Reading a minibinder interface on a SnoaL-like protein

The target was a bacterial SnoaL-like domain-containing protein, possibly a single domain of a longer chain.

Target sequence: MESTNIIEQYLKALEVGSYEEMMKLFTSDAIIHSPLYGEVKASKFYEDLFADTSESKITLLNIFKGEDDFTGAGHFRYDWKMADGTPVSFECVDVFKFSEDNLINKLTIIYDTAGTRPAFEKMKS

The starting design was a minibinder of 67 residues: NVDLNPDLSGMSLHEFKKYLREIAKAFSKSEARKLGLKAIARKAKVNKLSETEVSIFERPLEYIVRQ

A model of the two together, with the target as the first chain:
Amino acid sequence: MESTNIIEQYLKALEVGSYEEMMKLFTSDAIIHSPLYGEVKASKFYEDLFADTSESKITLLNIFKGEDDFTGAGHFRYDWKMADGTPVSFECVDVFKFSEDNLINKLTIIYDTAGTRPAFEKMKS
Amino acid sequence: NVDLNPDLSGMSLHEFKKYLREIAKAFSKSEARKLGLKAIARKAKVNKLSETEVSIFERPLEYIVRQ
């Protein structure tokens, strides 16, 4: 099993917005570190994200392997249309920590929030 | 112009949210909310959606209706 395959499956689930497929990729106790949503269980994060999303388009730019077998990263462009129709676009790096069962146990999301935070706060207001 | 009886079983998340947006464009806020909730219930029945999957469609309905 390769971390590259899991990262590609993750990005596909993110793009199509499939909660069921997304949850198959995570351990039950997995934590997301999100700039907008904070530190939250994966089950809650993707429920909130998908409820806040109208459409996602993902363009994969690169995949990186960590020094150990349990770390990887994906670099991609995210064209995110929020639930109110507002589009934002940014480049993102996700850092993945994998369990011995080849599931994601931790995902750290890293991007510049200059565009997303104002749009997100407006949608929530 | 909106088909109120589409084939829901094959719609992706994106396609179904787009459909809800078309309902919101075609009807008053009050009626669009009612029709949107009915469509979500039908989608949930046809696709056997979990409570979480239903929430994913129901929560944004107010944003969609307001637009």

The site took in the target's helical residues V16, Y19, E20, E47, D48, F50, A51, M123 and K124, strand residues S54, E55 and G85, and loop residues G17, S18, T53 and A83. The binder faced it with its first and third helices. All structures and binding effects here were computed, and none was measured. Each variant was built on, and compared with, the best design so far, the incumbent. Replacements always refer to the binder.

We begin with S30D, in the second helix, where the serine had no lasting contact with the target. It was predicted to leave the binder about as sticky as before. The aspartate found no partner either, so its charge probably mattered little there. The incumbent stayed.

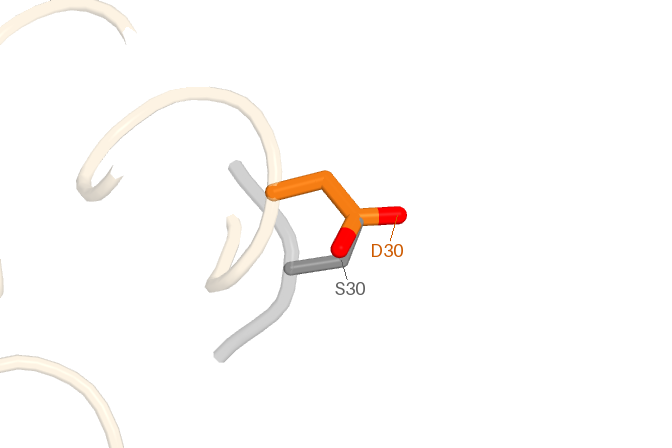
S30D, with no target residue near enough to draw; close-ups show the old side chain in gray, the new in orange and target residues in blue. Only one of the repeated predictions is pictured each time, with dashes for its possible hydrogen bonds; the text counts only contacts that most of the models share.

I56L/I64M changed the third helix. I56 had rested against the target's Y19, E47 and F50, while I64 had no regular partner. The variant was modelled as far less able to bind, and was dropped. No reliable bound arrangement emerged. Leucine branches farther from the backbone than isoleucine and may have fitted the aromatic patch poorly, but the two replacements could not be separated.

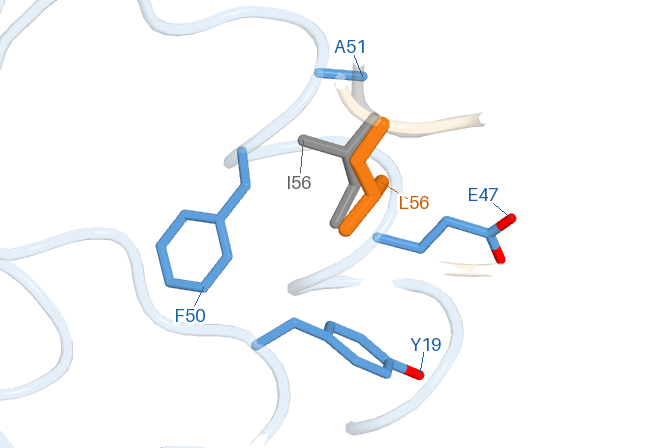
I56L beside the target's Y19, E47, F50 and A51.

I56R replaced that same isoleucine alone, at its seat on the target's Y19 and F50. Predicted engagement faded sharply, and isoleucine was retained. The binder could not be placed with confidence. Although arginine could in principle pair with the target's E47, a long, charged side chain probably made a poor substitute for a compact, greasy one.

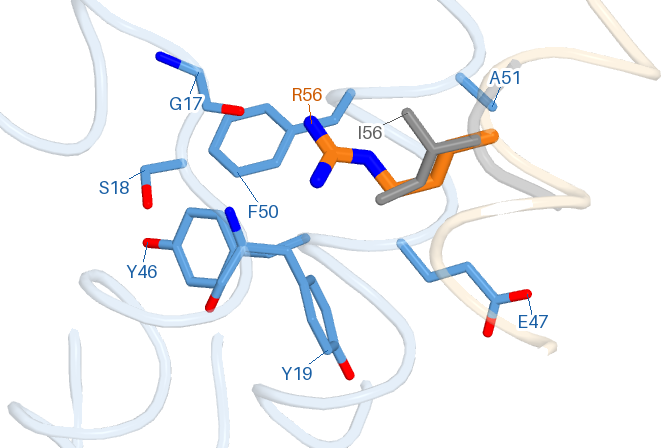
I56R laid onto the earlier design's pose, with target residues including Y19, E47 and F50.

R59K altered a third-helix arginine that formed salt bridges with the target's E47 and D48 and leaned on D48 and A51, near the positive K44 and K124. Engineered into the incumbent, it greatly loosened computed binding and was discarded. There was no dependable pose. Lysine kept the charge, which suggested that arginine's reach and its broad guanidinium group, able to hydrogen-bond in several directions, also mattered.

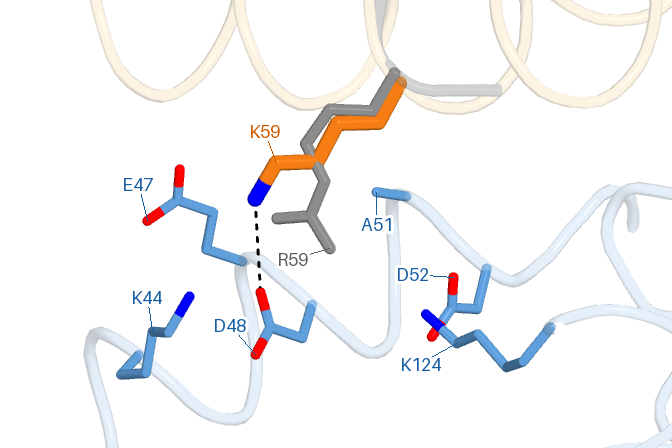
R59K among the target's K44, E47, D48, A51, D52 and K124.

R59A cut the same bridging side chain down to a methyl group. Predicted binding was much lower, and arginine stayed. Again the complex was uncertain. Any relief from nearby positive charges apparently could not make up for giving up the two salt bridges and the packing.

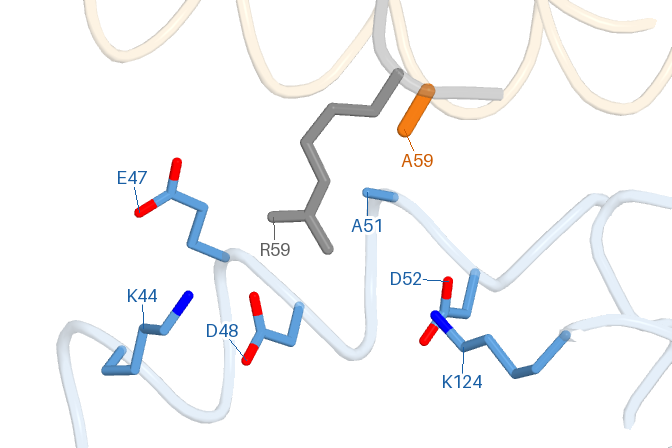
R59A laid onto the earlier design's pose, near target residues including E47, D48 and A51.

E53K/I64Y paired a charge reversal with an aromatic replacement in the third helix. The binder's E53 had lain against the target's Y19, close to the like-charged E20; I64 had no stable contact. With both introduced, expected affinity fell steeply, and neither was kept. No trustworthy pose remained to explain it. Lysine near the target's E20 looked attractive on paper, but its effect could not be told apart from the tyrosine's.

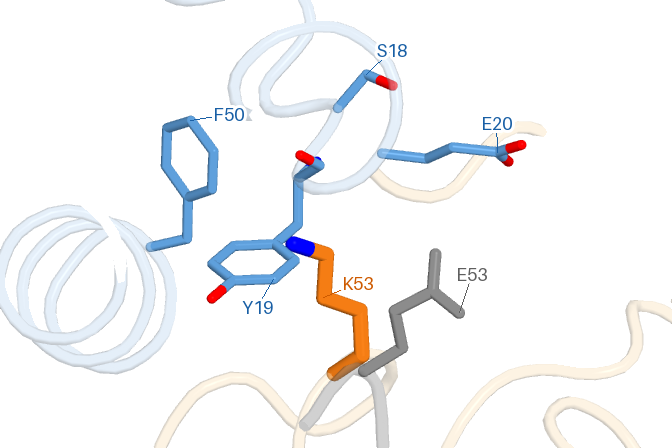
E53K laid onto the earlier design's pose, by the target's S18, Y19, E20 and F50.

I56W put the largest aromatic side chain where isoleucine met the target's Y19, E47 and F50. In the model it made the binder far less sticky, so the incumbent stood. No convincing complex formed. Tryptophan is hydrophobic, so the likely trouble was its bulk and shape.

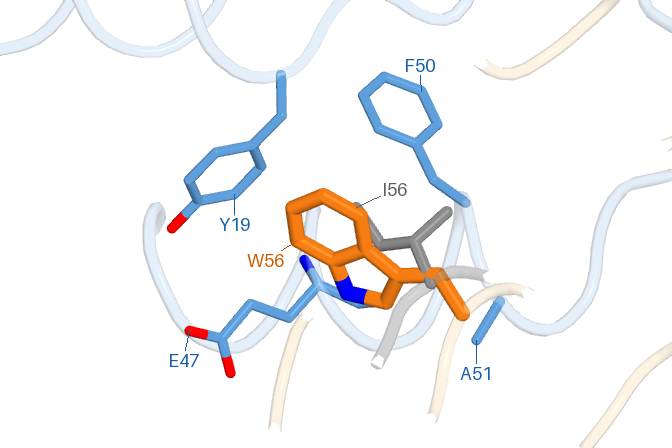
I56W against the target's Y19, E47, F50 and A51.

Q67F changed the binder's terminal loop residue, which only grazed the target's D84. The variant was predicted to be less able to bind and was set aside. Phenylalanine made no persistent contact, though the binder's K17 gained one with the target's S54. These contacts did not explain the decline.

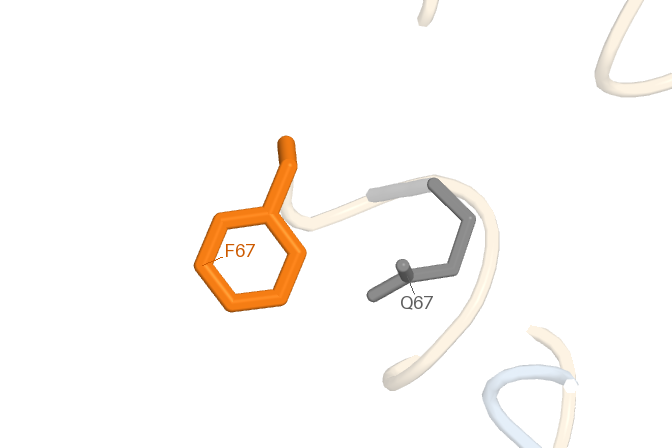
Q67F, with the old binder laid onto the new pose and no target residue close enough to draw.

L13M/K38E combined replacements in the first and second helices. L13 had sat against the target's G17, and K38 had no steady partner. Modelled engagement intensified, and this variant became the incumbent. Methionine reached the target's F50 as well as G17, and the binder's H14 gained a hydrogen bond to the backbone of the target's S54. E38 stayed out of contact. The flexible methionine may have improved packing, but neither replacement could be credited alone.

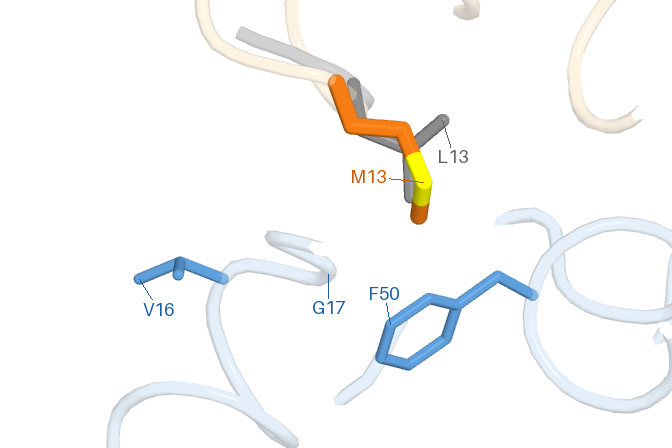
L13M with the target's V16, G17 and F50.

I56V shortened, by one carbon, the side chain touching the target's Y19, E47 and F50. Built into the new incumbent, it loosened predicted binding and was not adopted. Valine held on to F50 but lost Y19 and E47. The setback was milder than those of the earlier variants at this position, consistent with a spot that needed isoleucine's length as well as its branching.

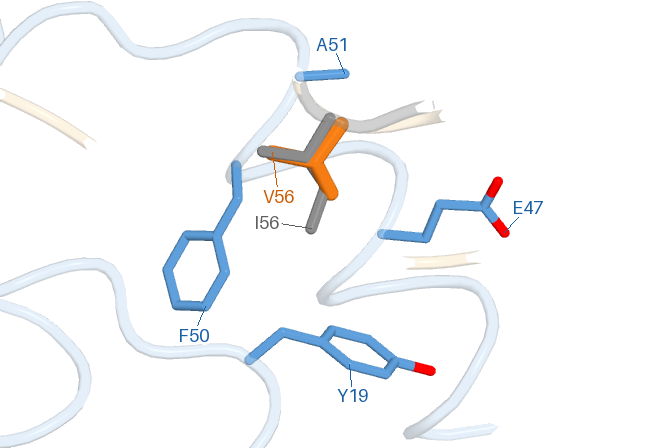
I56V beside the target's Y19, E47, F50 and A51.

K17F/Y63L touched both binding helices. The binder's K17 had hydrogen-bonded to the backbone of the target's F50 and T53. Its Y63 had packed against the target's A83, D84 and M123, with a hydrogen bond to the M123 backbone. Computed binding was far lower, and the pair was rejected. Phenylalanine merely brushed the target's F50, T53 and S54, leucine kept only the packing on A83 and M123, and the binder's H14 lost its bond to S54. Neither new side chain could donate a hydrogen bond, a plausible cause, though each one's share was unknown.

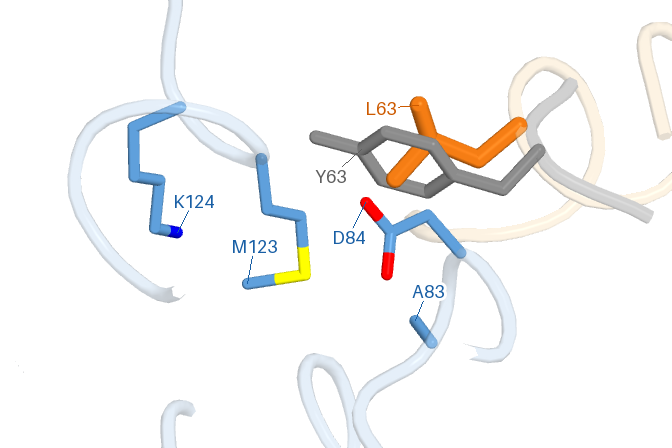
Y63L near the target's A83, D84, M123 and K124.

E53Q neutralized the glutamate lying on the target's Y19 near E20. With it introduced, predicted affinity fell a long way, and glutamate stayed. Glutamine only skimmed the target's G17 through E20, and the binder's H14 left the target's V16. New contacts from the binder's K17 and R21 to the target's S54, and from its S50 to E20, did not compensate. Removing an apparent repulsion may have shifted how the binder sat.

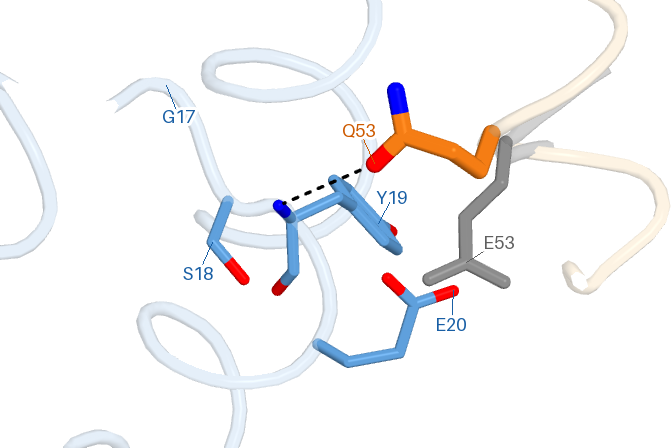
E53Q alongside the target's G17, S18, Y19 and E20.

E53R placed a positive charge at that same position by the target's Y19 and E20. It was computed to make the binder much less sticky and was not carried forward. No credible pose was found. Every variant lacking this glutamate had fared badly, hinting at a role in positioning the helix that the contacts did not reveal.

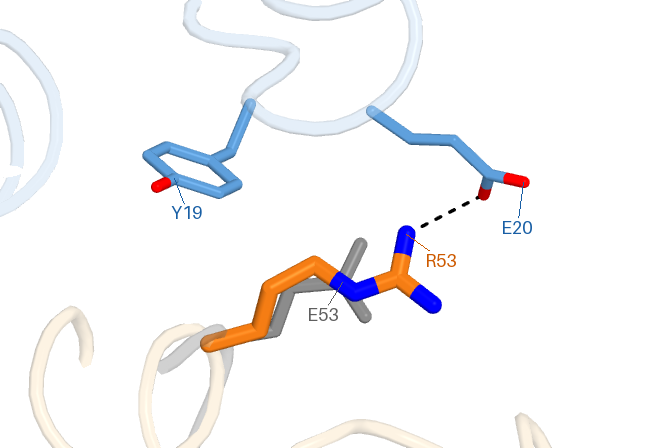
E53R next to the target's Y19 and E20.

R21K/S55R changed two polar contacts. In the first helix, R21 had formed a salt bridge with the target's E55; in the third, S55 had hydrogen-bonded to the target's E47. The variant was predicted to be about as able to bind, so the incumbent remained. K21 lost the bridge and scarcely reached the target's S54, while R55 made a bridge to E47. A loss and a gain may have cancelled, or both may have mattered little.

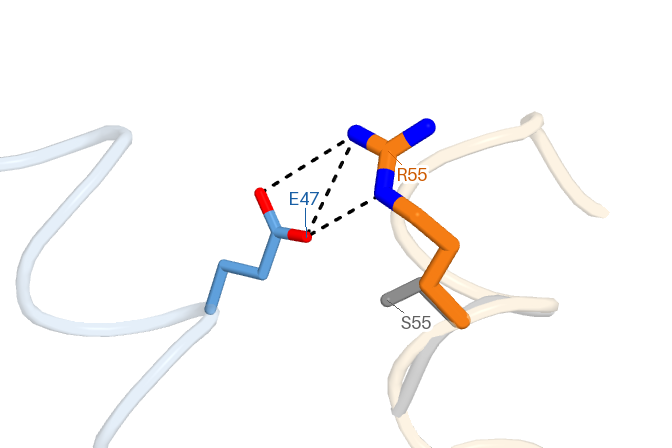
S55R with the target's E47.

M13I replaced the methionine resting on the target's G17 and F50. Predicted engagement intensified, and this became the incumbent, with E38 still in place. Isoleucine lay on the target's S18 instead, and the binder's K17 picked up the target's S54. Meanwhile the binder's H14 lost its packing on V16 and its hydrogen bonds to the backbone of the target's E15 and S54. A stiffer, branched side chain may have seated the helix better, but the contacts alone did not account for the gain.

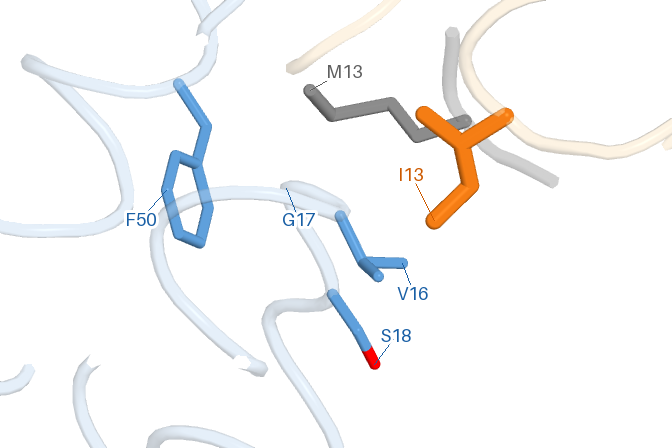
M13I among the target's V16, G17, S18 and F50.

T52K lengthened a third-helix threonine that sat against the target's Y19 and E47. Added to the incumbent, it loosened modelled binding, and threonine was kept. Yet lysine preserved both contacts and added a salt bridge to E47, while the binder's Y63 gained a hydrogen bond to the target's K124. The contacts left this unexplained; perhaps lysine competed with the binder's S55 and R59 for E47.

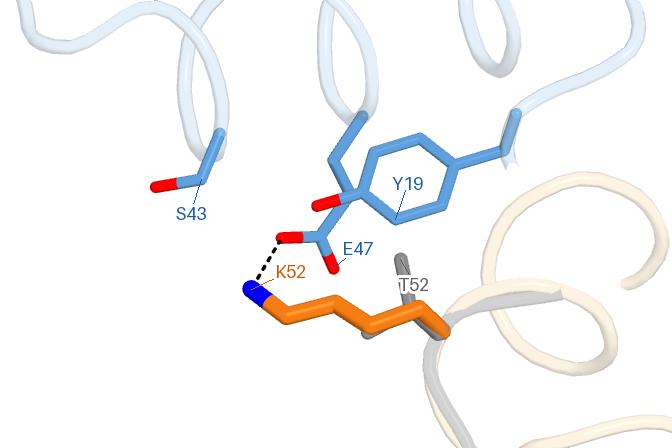
T52K near the target's Y19, S43 and E47.

The best design overall therefore differed from the start by L13I/K38E. It was predicted to bind far better, with a confidently modelled interface.

Final sequence: NVDLNPDLSGMSIHEFKKYLREIAKAFSKSEARKLGLEAIARKAKVNKLSETEVSIFERPLEYIVRQ

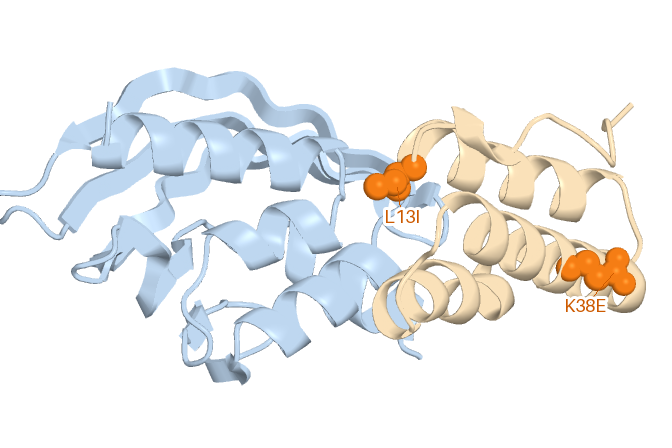
The whole final complex, with the target pale blue, the binder pale orange and side chains that differ from the start as orange spheres.

What did this target want? The predictions favored a third helix with isoleucine at 56 against the target's Y19 and F50, and arginine at 59 bridging its E47 and D48. They also favored glutamate at binder position 53, despite the neighboring negative charge, and threonine over lysine at 52. In the first helix, isoleucine was preferred to methionine at 13, beside the target's G17 and S18. The binder's K17 and Y63 seemed worth keeping for their hydrogen bonding and packing, though they were only replaced together.

The predictions argued against resizing or charging position 56, replacing R59 even with lysine, neutralizing or reversing E53, and putting phenylalanine at the binder's tip. Above all, they cautioned against assuming that an extra salt bridge, or one less repulsion, would mean tighter predicted binding.